# Reshaping a nanobody against a molybdenum cofactor synthesis domain

An arginine stood out from one helix of the target, and the starting nanobody met it with the backbone of three residues in its CDR3 loop. The target was a molybdenum cofactor synthesis domain protein from Agaricomycetes incertae sedis, possibly just one domain of the full protein. Nothing here was measured at the bench: every structure and every effect on binding was computed.

The target sequence: MSFRVAVLTVSDTASKDARADKSGPLIRDLIQPHSFVVADSRIVPDNESVVKAVVATWCSSGNIDWIITTGGTGFGEHDRTPEAIKALLEREAPGLVHLLLSSSISHTPLAALSRPVAGSIGRTLVVTLPGSTKAVRENLTCLLESGILRLGQLIPDHSPRGVTVQ

The starting nanobody (VHH): QVQLQESGGGLVQAGGSLRLSCAASGTSDIKYVAGWYRQAPGKERELVAGITNLGITLYADSVKSRFTISRDNAKNTVYLQMNSLKPEDTAVYYCAAILVTGDKDRYWGQGTQVTVSS

Backbone model:
């Protein structure tokens, strides 16, 4: 089984001009050496309803294992990605949020202001990243090198959904 | 390449305990995620427990709270402590490893038999 990844760039600028999306392509480049497959990628404006719709569609398809979002995680009026994702999550992963925050804060104290969200919707893991390429590289490298995603790869494709992370 | 050797299997009465070990060689300083699987006759191999290089664990619901996976990175060894054993835990137990970085190839041990009598 290949792990199928969907990448969502949340950016008003990039939604009008895809060439402005530097973070989506970087995510693809960072996960490719780890044998992940980018099954889909989308660019959407900073709009809570649009973010929810795209994420919900990927989750209901049944063929996406991991959704990575980038952007919309600041404190601006239109930074609504955390709220959109939190509303959809069936189970939150506060330990994963803690891992990402700890890594980010080690790079800059200003990361204490970030609002990452992580958790599951059915079989799909969802993780929000900040919009900057620097933050994407730092956070995603931390996540990939932790071994957490390889833990999911231990599960055979045909196994029952009966495993619990502790 | 990574080579894995399981030990610690055997015969035990229901309610008893066993500790399985999985020693890895050829992996000095290489980070890997490890798992224990089991396969009973006529059944598919199933994941029992997994552990990352940082000690993050997962468990099958059927063994949750009875089994504990752990690792000693200095000895390059992963353990499965099995308590409150039941006859349905009878199986060949296999250790597996996946390198944290690079290819997602899975390396397997030879297996060790665990038999739980009633």
């Amino acid at each position: 089984m290949s792990f199928r990844v969907a990448v969502l760039t949340v950016s008003d600028t990039a939604s009008k001009d895809a060439r402005a999306d530097k973070s989506g392509p970087l995510i693809r480049d960072l996960i490719q050496p780890h044998s992940f497959v980018v099954a889909d990628s989308r660019i959407v404006p900073d709009n809570e309803s649009v973010v929810k719709a795209v994420v919900a569609t990927w989750c209901s398809s049944g063929n996406i294992d991991w959704i990575i979002t980038t952007g919309g995680t600041g404190f601006g009026e239109h930074d609504r990605t955390p709220e959109a994702i939190k509303a959809l999550l069936e189970r939150e992963a506060p330990g994963l949020v803690h891992l990402l925050l700890s890594s980010s804060i080690s790079h800059t104290p200003l990361a204490a202001l970030s609002r990452p969200v992580a958790g599951s919707i059915g079989r799909t893991l969802v993780v929000t990243l900040p919009g900057s390429t620097k933050a994407v590289r730092e956070n995603l490298t931390c996540l990939l090198e932790s071994g957490i995603l390889r833990l999911g790869q231990l599960i055979p494709d045909h196994s029952p959904r009966g495993v619990t992370v502790q | 390449q990574v080579q894995l050797q399981e030990s610690g299997g055997g015969l035990v009465q229901a309610g008893g305990s066993l500790r399985l070990s999985c020693a890895a060689s050829g992996t000095s300083d290489i980070k890997y995620v490890a798992g224990w699987y089991r396969q009973a006759p006529g059944k598919e191999r199933e994941l029992v427990a997994g552990i990352t290089n940082l000690g993050i664990t997962l468990y099958a619901d059927s063994v949750k709270s009875r089994f504990t996976i752990s690792r000693d990175n200095a000895k390059n060894t992963v353990y499965l402590q099995m308590n409150s054993l039941k006859p349905e835990d009878t199986a060949v137990y296999y250790c597996a490893a996946i390198l944290v970085t690079g290819d997602k190839d899975r390396y397997w041990g030879q297996g060790t038999q665990v038999t739980v009598s009633s």

With residues numbered sequentially along each chain, rather than by an antibody scheme, that arginine was R150, and its hydrogen-bond partners were binder L99, V100 and G102. Beside it the target offered a hydrophobic patch of I148, L151, L154 and I155, covered by side chains from all three CDRs and the framework. The tip of CDR3 reached a target loop at H34 and S35.

Each mutant was made from the best design so far, which we'll call the template.

## K104I

Replacing the CDR3 lysine with isoleucine, K104I, gave a predicted gain. The lysine had rested against target S35 and hydrogen-bonded to the backbone of target M1. Isoleucine gave up that bond but stayed against S35, bonded to it through the backbone, and also packed against target Q153. A compact, branched side chain probably seated the loop better between these two residues. The mutant became the template.

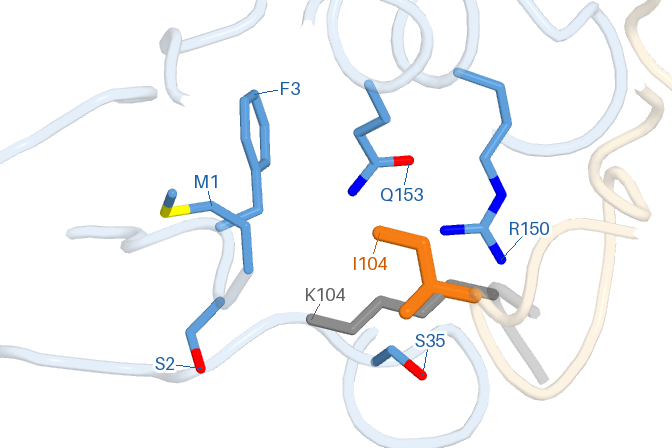
K104I, with the old side chain in gray, the new one in orange, and target residues including M1, S35, R150 and Q153 in blue. The close-ups each come from a single predicted structure, whose polar contacts are dashed; the discussion ignores those that don't recur across predictions.

## T101L

T101L, also in CDR3, brought a predicted gain. Threonine had touched only target H34, whereas leucine spanned H34 and L144. Nearby, binder G102 added a backbone hydrogen bond to target S35, although binder I104 slipped off Q153. The longer nonpolar side chain apparently reached hydrophobic surface that threonine could not, and L101 was carried forward.

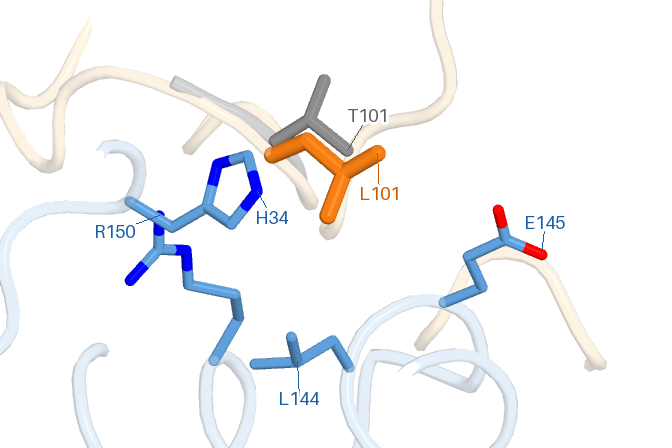
T101L beside target H34, L144, E145 and R150.

## L101K/D103Y

The CDR3 pair L101K/D103Y produced a large predicted loss. Lysine kept the contact with target H34 but not with L144, and tyrosine merely grazed S35, where aspartate had grazed both S35 and R150. Hydrogen bonds from binder G102 to target H34 and from binder R106 to target L154 also disappeared. Putting a charge where leucine had met leucine was a plausible cause, but the two changes could not be separated. Neither was kept.

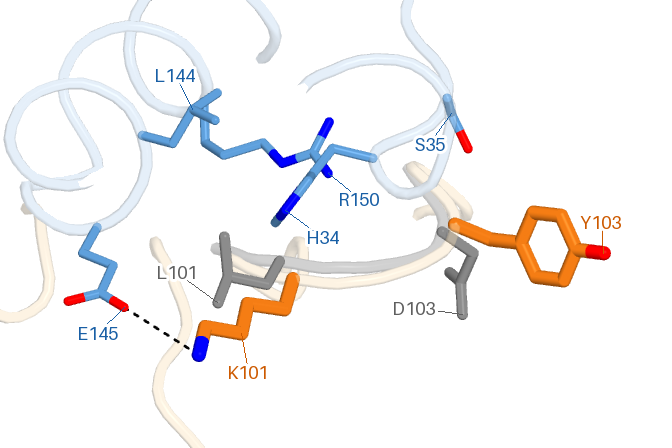
L101K/D103Y among target H34, S35, L144, E145 and R150.

## D103W

With D103W alone, the result was a predicted loss. Tryptophan only brushed target P33, S35 and R150, so its large ring found little to cover. Binder I104 recovered its packing against Q153, but the hydrogen bonds from binder G102 to S35 and from binder R106 to L154 were lost. Bulk at this peripheral position may have disturbed the neighboring stretch of CDR3. The template kept its aspartate.

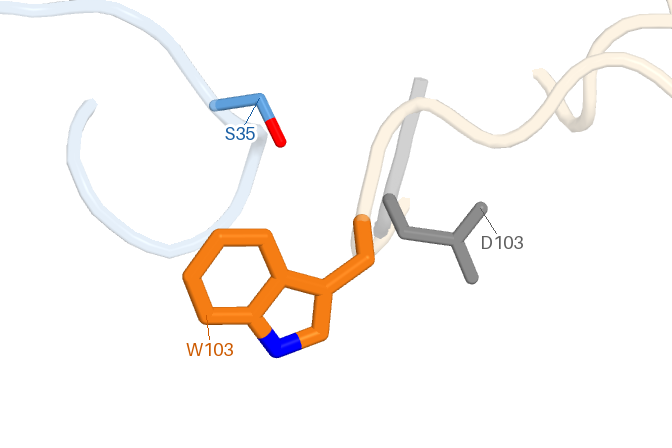
D103W next to target S35.

## I98E

I98E, near the start of CDR3, caused a large predicted loss. Isoleucine had lain against target R150, Q153 and L154, and without it the nanobody could not be placed reliably. An acid near an arginine might have looked attractive, but arginine also has a hydrocarbon stem, and L154 offered nothing to a charge. The likely reading was that this spot needed nonpolar packing. I98 stayed.

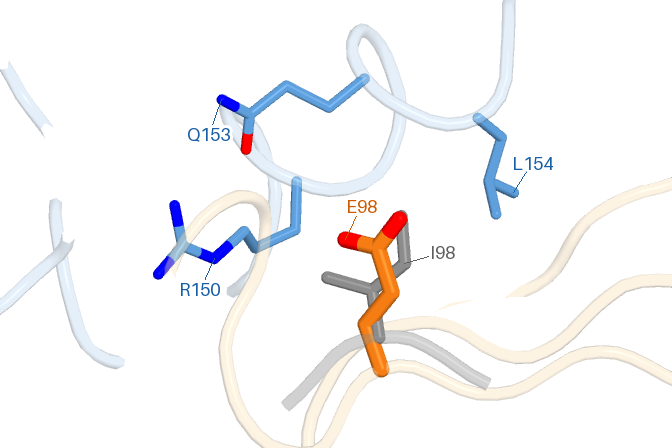
I98E laid onto the earlier design's pose, with target R150, Q153 and L154.

## V100P/G102R/R106H

A large predicted loss followed the triple CDR3 change V100P/G102R/R106H. In the template, V100 had packed against target E145 and G147 and made a backbone bond to R150. The G102 backbone had bonded to target H34, S35 and R150, and R106 to the backbone of Q153 and L154. The mutant's pose was too uncertain to yield new contacts. Adding a proline and replacing a glycine both restrict a backbone, which could have upset this network, but no single change could be blamed. All three were dropped.

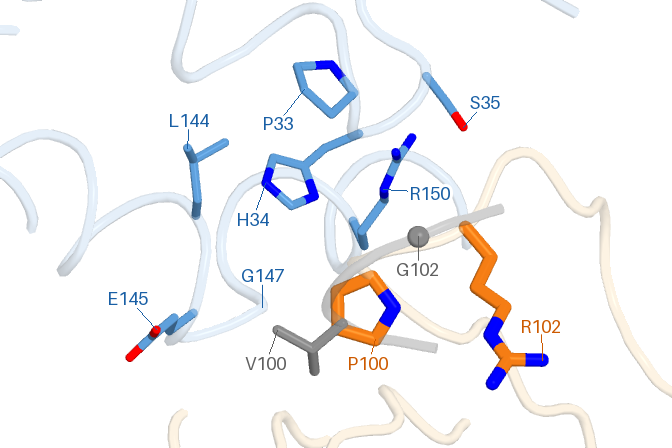
V100P and G102R near target residues including H34, S35, E145, G147 and R150.

## T52D/I56T

In CDR2, T52D/I56T led to a large predicted loss. T52 had sat against target G147 and L151, and I56 against I148, while the mutant had no dependable binding pose. Together the changes added a charge and removed hydrocarbon opposite a largely nonpolar surface, which presumably made that surface costlier to bury. Their individual shares remained unknown, and the template stood.

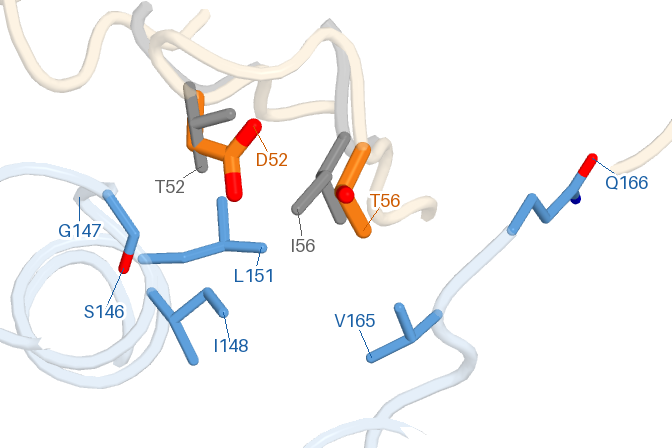
T52D/I56T laid onto the earlier design's pose, with target residues including S146, G147, I148 and L151.

## I51Y

The CDR2 change I51Y came out as a large predicted loss. Isoleucine had made only glancing contact with target L151, and the tyrosine mutant could not be positioned with confidence, so the contacts did not explain the result. This position usually points into a nanobody's own core, where a tyrosine might have displaced CDR2. The change was discarded.

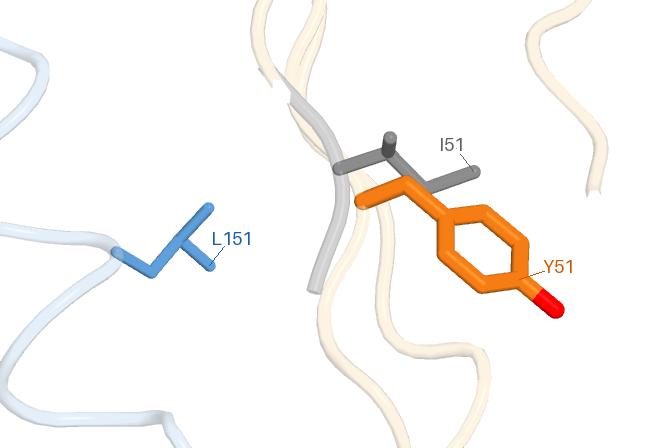
I51Y with target L151.

## R106I

R106I, at the far end of CDR3, registered a predicted loss. Arginine had hydrogen-bonded to the backbone of target Q153 and L154, whereas isoleucine made no lasting contact. Those target residues lay at the end of a helix, where exposed carbonyls tend to welcome a long, positively charged side chain. A short nonpolar one probably had nothing to offer them, and the template retained R106.

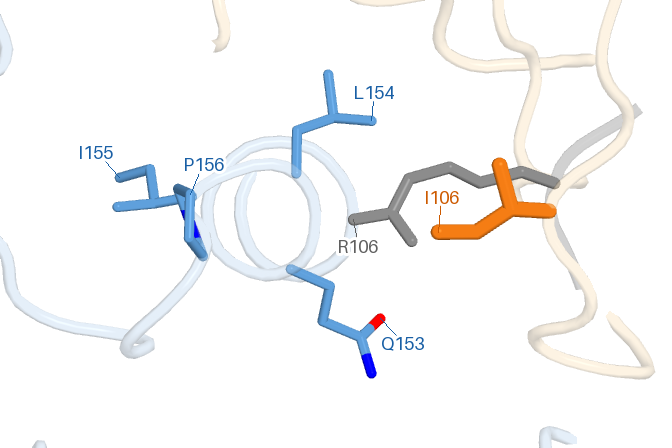
R106I facing target Q153, L154, I155 and P156.

## T52S/D103P

Combining a CDR2 change with one in CDR3, T52S/D103P yielded a predicted gain. Serine kept threonine's contact with target L151 but not G147, and proline only skimmed P33, S35 and R150. Elsewhere, binder L58 picked up target V165, binder D61 bonded to T164, and binder I104 met Q153 again. In exchange, binder I98 left R150, and the bonds from binder G102 to S35 and binder R106 to L154 went.

Proline may have stiffened CDR3, or the smaller serine may have let CDR2 settle differently, but neither was tested alone. Both entered the template.

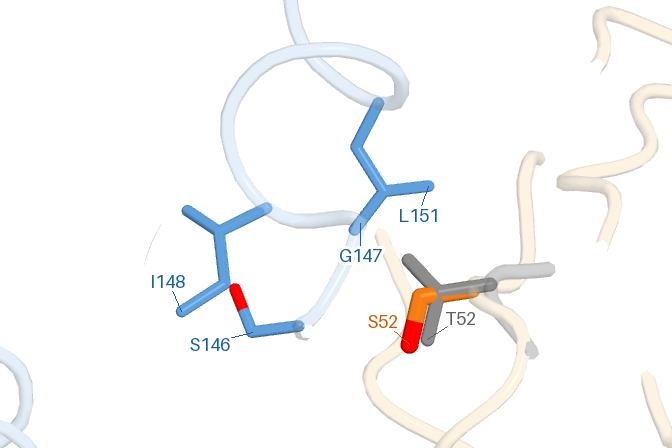
T52S against target S146, G147, I148 and L151.

## R106K

R106K left predicted binding about where it was. Arginine had by now only its hydrogen bond to the backbone of target Q153, and lysine traded that for faint contact with Q153 and L154. Set beside the isoleucine result, this suggested that length or positive charge mattered more than that particular bond, although the two templates differed. The change was not adopted.

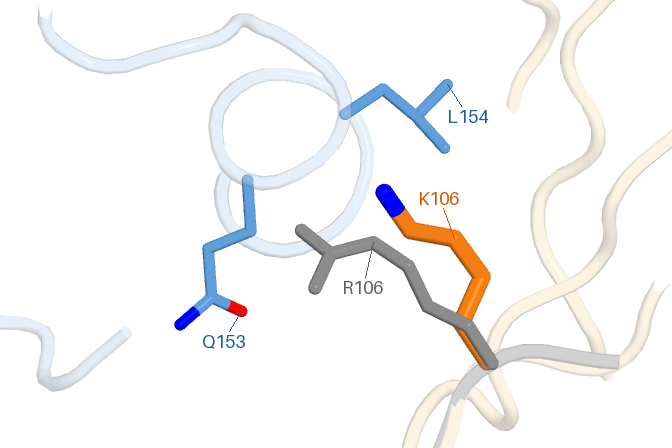
R106K near target Q153 and L154.

## G102Q/P103T

At the tip of CDR3, G102Q/P103T resulted in a large predicted loss. The glycine backbone had bonded to target H34 and R150, while that of glutamine bonded to H34 and S35. Threonine, like proline, hardly engaged the target. Binder I98 regained R150, but binder L101 came away from L144. The glycine-proline pair may have held a turn that served both R150 and L144, though the effect could not be assigned to either residue. The template kept both.

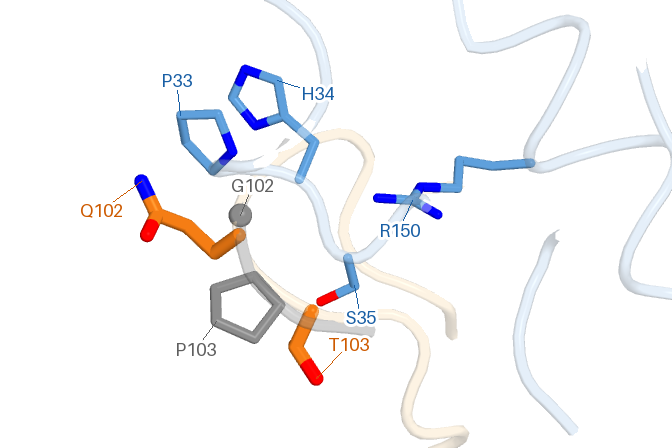
G102Q/P103T beside target P33, H34, S35 and R150.

## L99P

The CDR3 change L99P was essentially neutral in the prediction. Leucine had bonded to target R150 through its backbone, and proline did the same, while binder I98 gained packing against R150. Proline lacks an amide hydrogen but keeps its carbonyl, so this position probably served as an acceptor, with little role for the leucine side chain. The template was left alone.

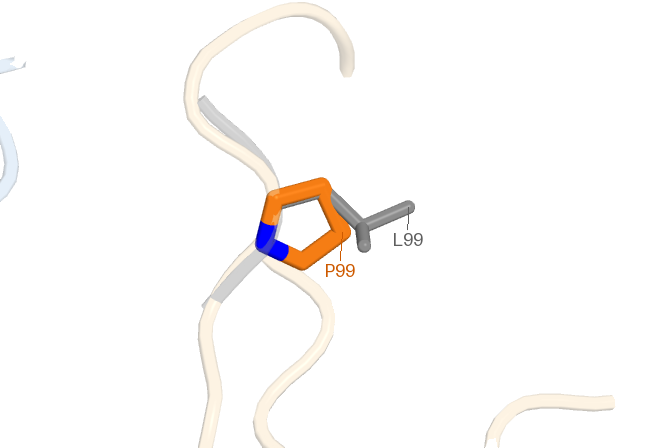
L99P, with no target residue close enough to be drawn.

## T57S

Neither a predicted gain nor a loss came from T57S in CDR2. Threonine and serine each made a backbone-to-backbone hydrogen bond with target Q166, so the missing methyl group seemed to matter little. T57 remained.

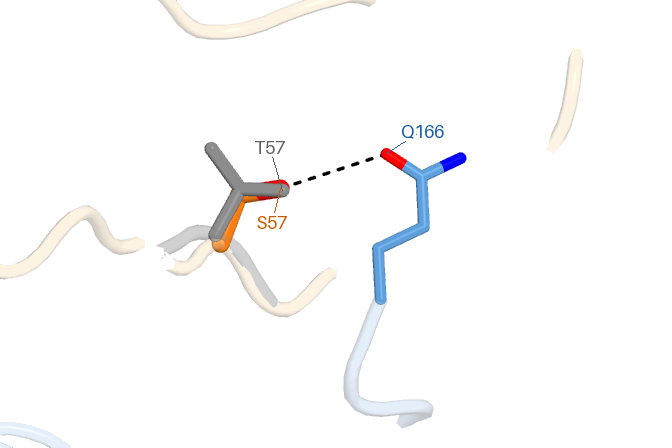
T57S alongside target Q166.

## A34G/L99P/R106K

A34G/L99P/R106K, spanning CDR1 and CDR3, delivered a predicted gain. Glycine gave up alanine's marginal contact with target L154, proline preserved the backbone bond to R150, and lysine exchanged arginine's bond to Q153 for a light touch on L154. Binder K31 formed a salt bridge with target E145, and binder I98 packed against R150. Meanwhile binder V33 lost G147 and L154, and binder Y37 lost its hydrogen bond to L154.

L99P and R106K had each been neutral on this same template, which pointed to A34G or to an effect of the combination. A34G was never tried alone, so the question stayed open. All three changes were kept.

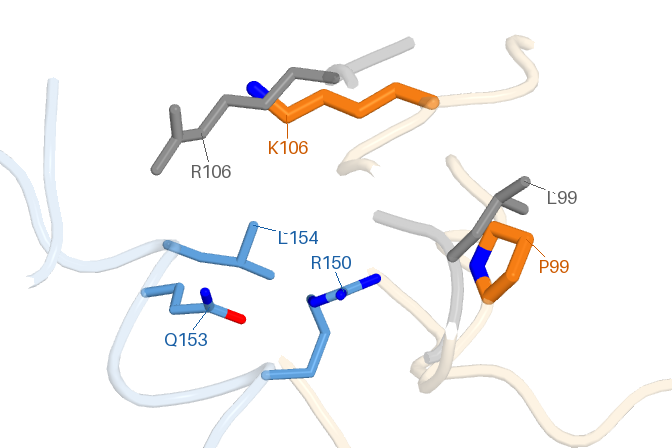
R106K and L99P with target R150, Q153 and L154.

## A34G/T52S/L99P/T101L/D103P/K104I/R106K

That mutant was the best design overall. Its seven changes amounted to a large predicted gain over the starting nanobody, and its interface was modelled with confidence.

The final sequence: QVQLQESGGGLVQAGGSLRLSCAASGTSDIKYVGGWYRQAPGKERELVAGISNLGITLYADSVKSRFTISRDNAKNTVYLQMNSLKPEDTAVYYCAAIPVLGPIDKYWGQGTQVTVSS

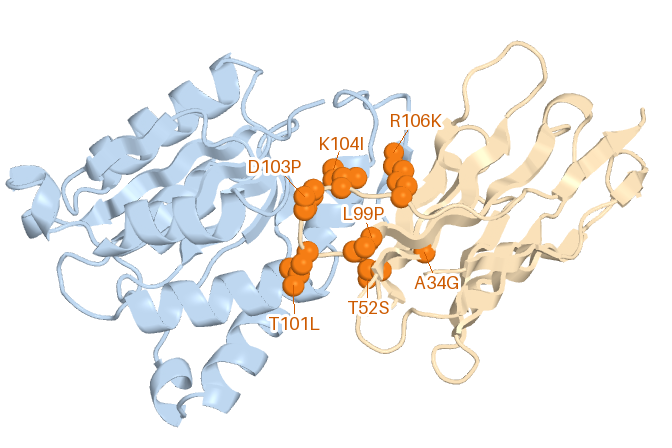
The whole final complex, with the target in pale blue, the binder in pale orange, and side chains that differ from the start as orange spheres.

## What this target wanted

The predictions favored a CDR3 that offered its backbone to target R150, through binder P99 and G102, and surrounded those bonds with aliphatic side chains. Binder I98 covered R150 and L154, L101 bridged H34 and L144, and I104 lay between S35 and Q153.

Over the target's hydrophobic patch, the favored design used nonpolar V33, L47, I56 and L58, with a small, uncharged residue at binder position 52. Polar contacts lined the edge, where binder K31 paired with target E145, and binder T57, Y59 and D61 bonded backbone to backbone with target Q166, T164 and G162. Either arginine or lysine served at binder position 106.

Among single changes to the binder, the predictions disfavored an acid at 98, a bulky aromatic at 51 or 103, and isoleucine at 106. Less certainly, because the changes came in groups, they argued against putting a charge at 101, making 52 and 56 more polar, or replacing the glycine at 102.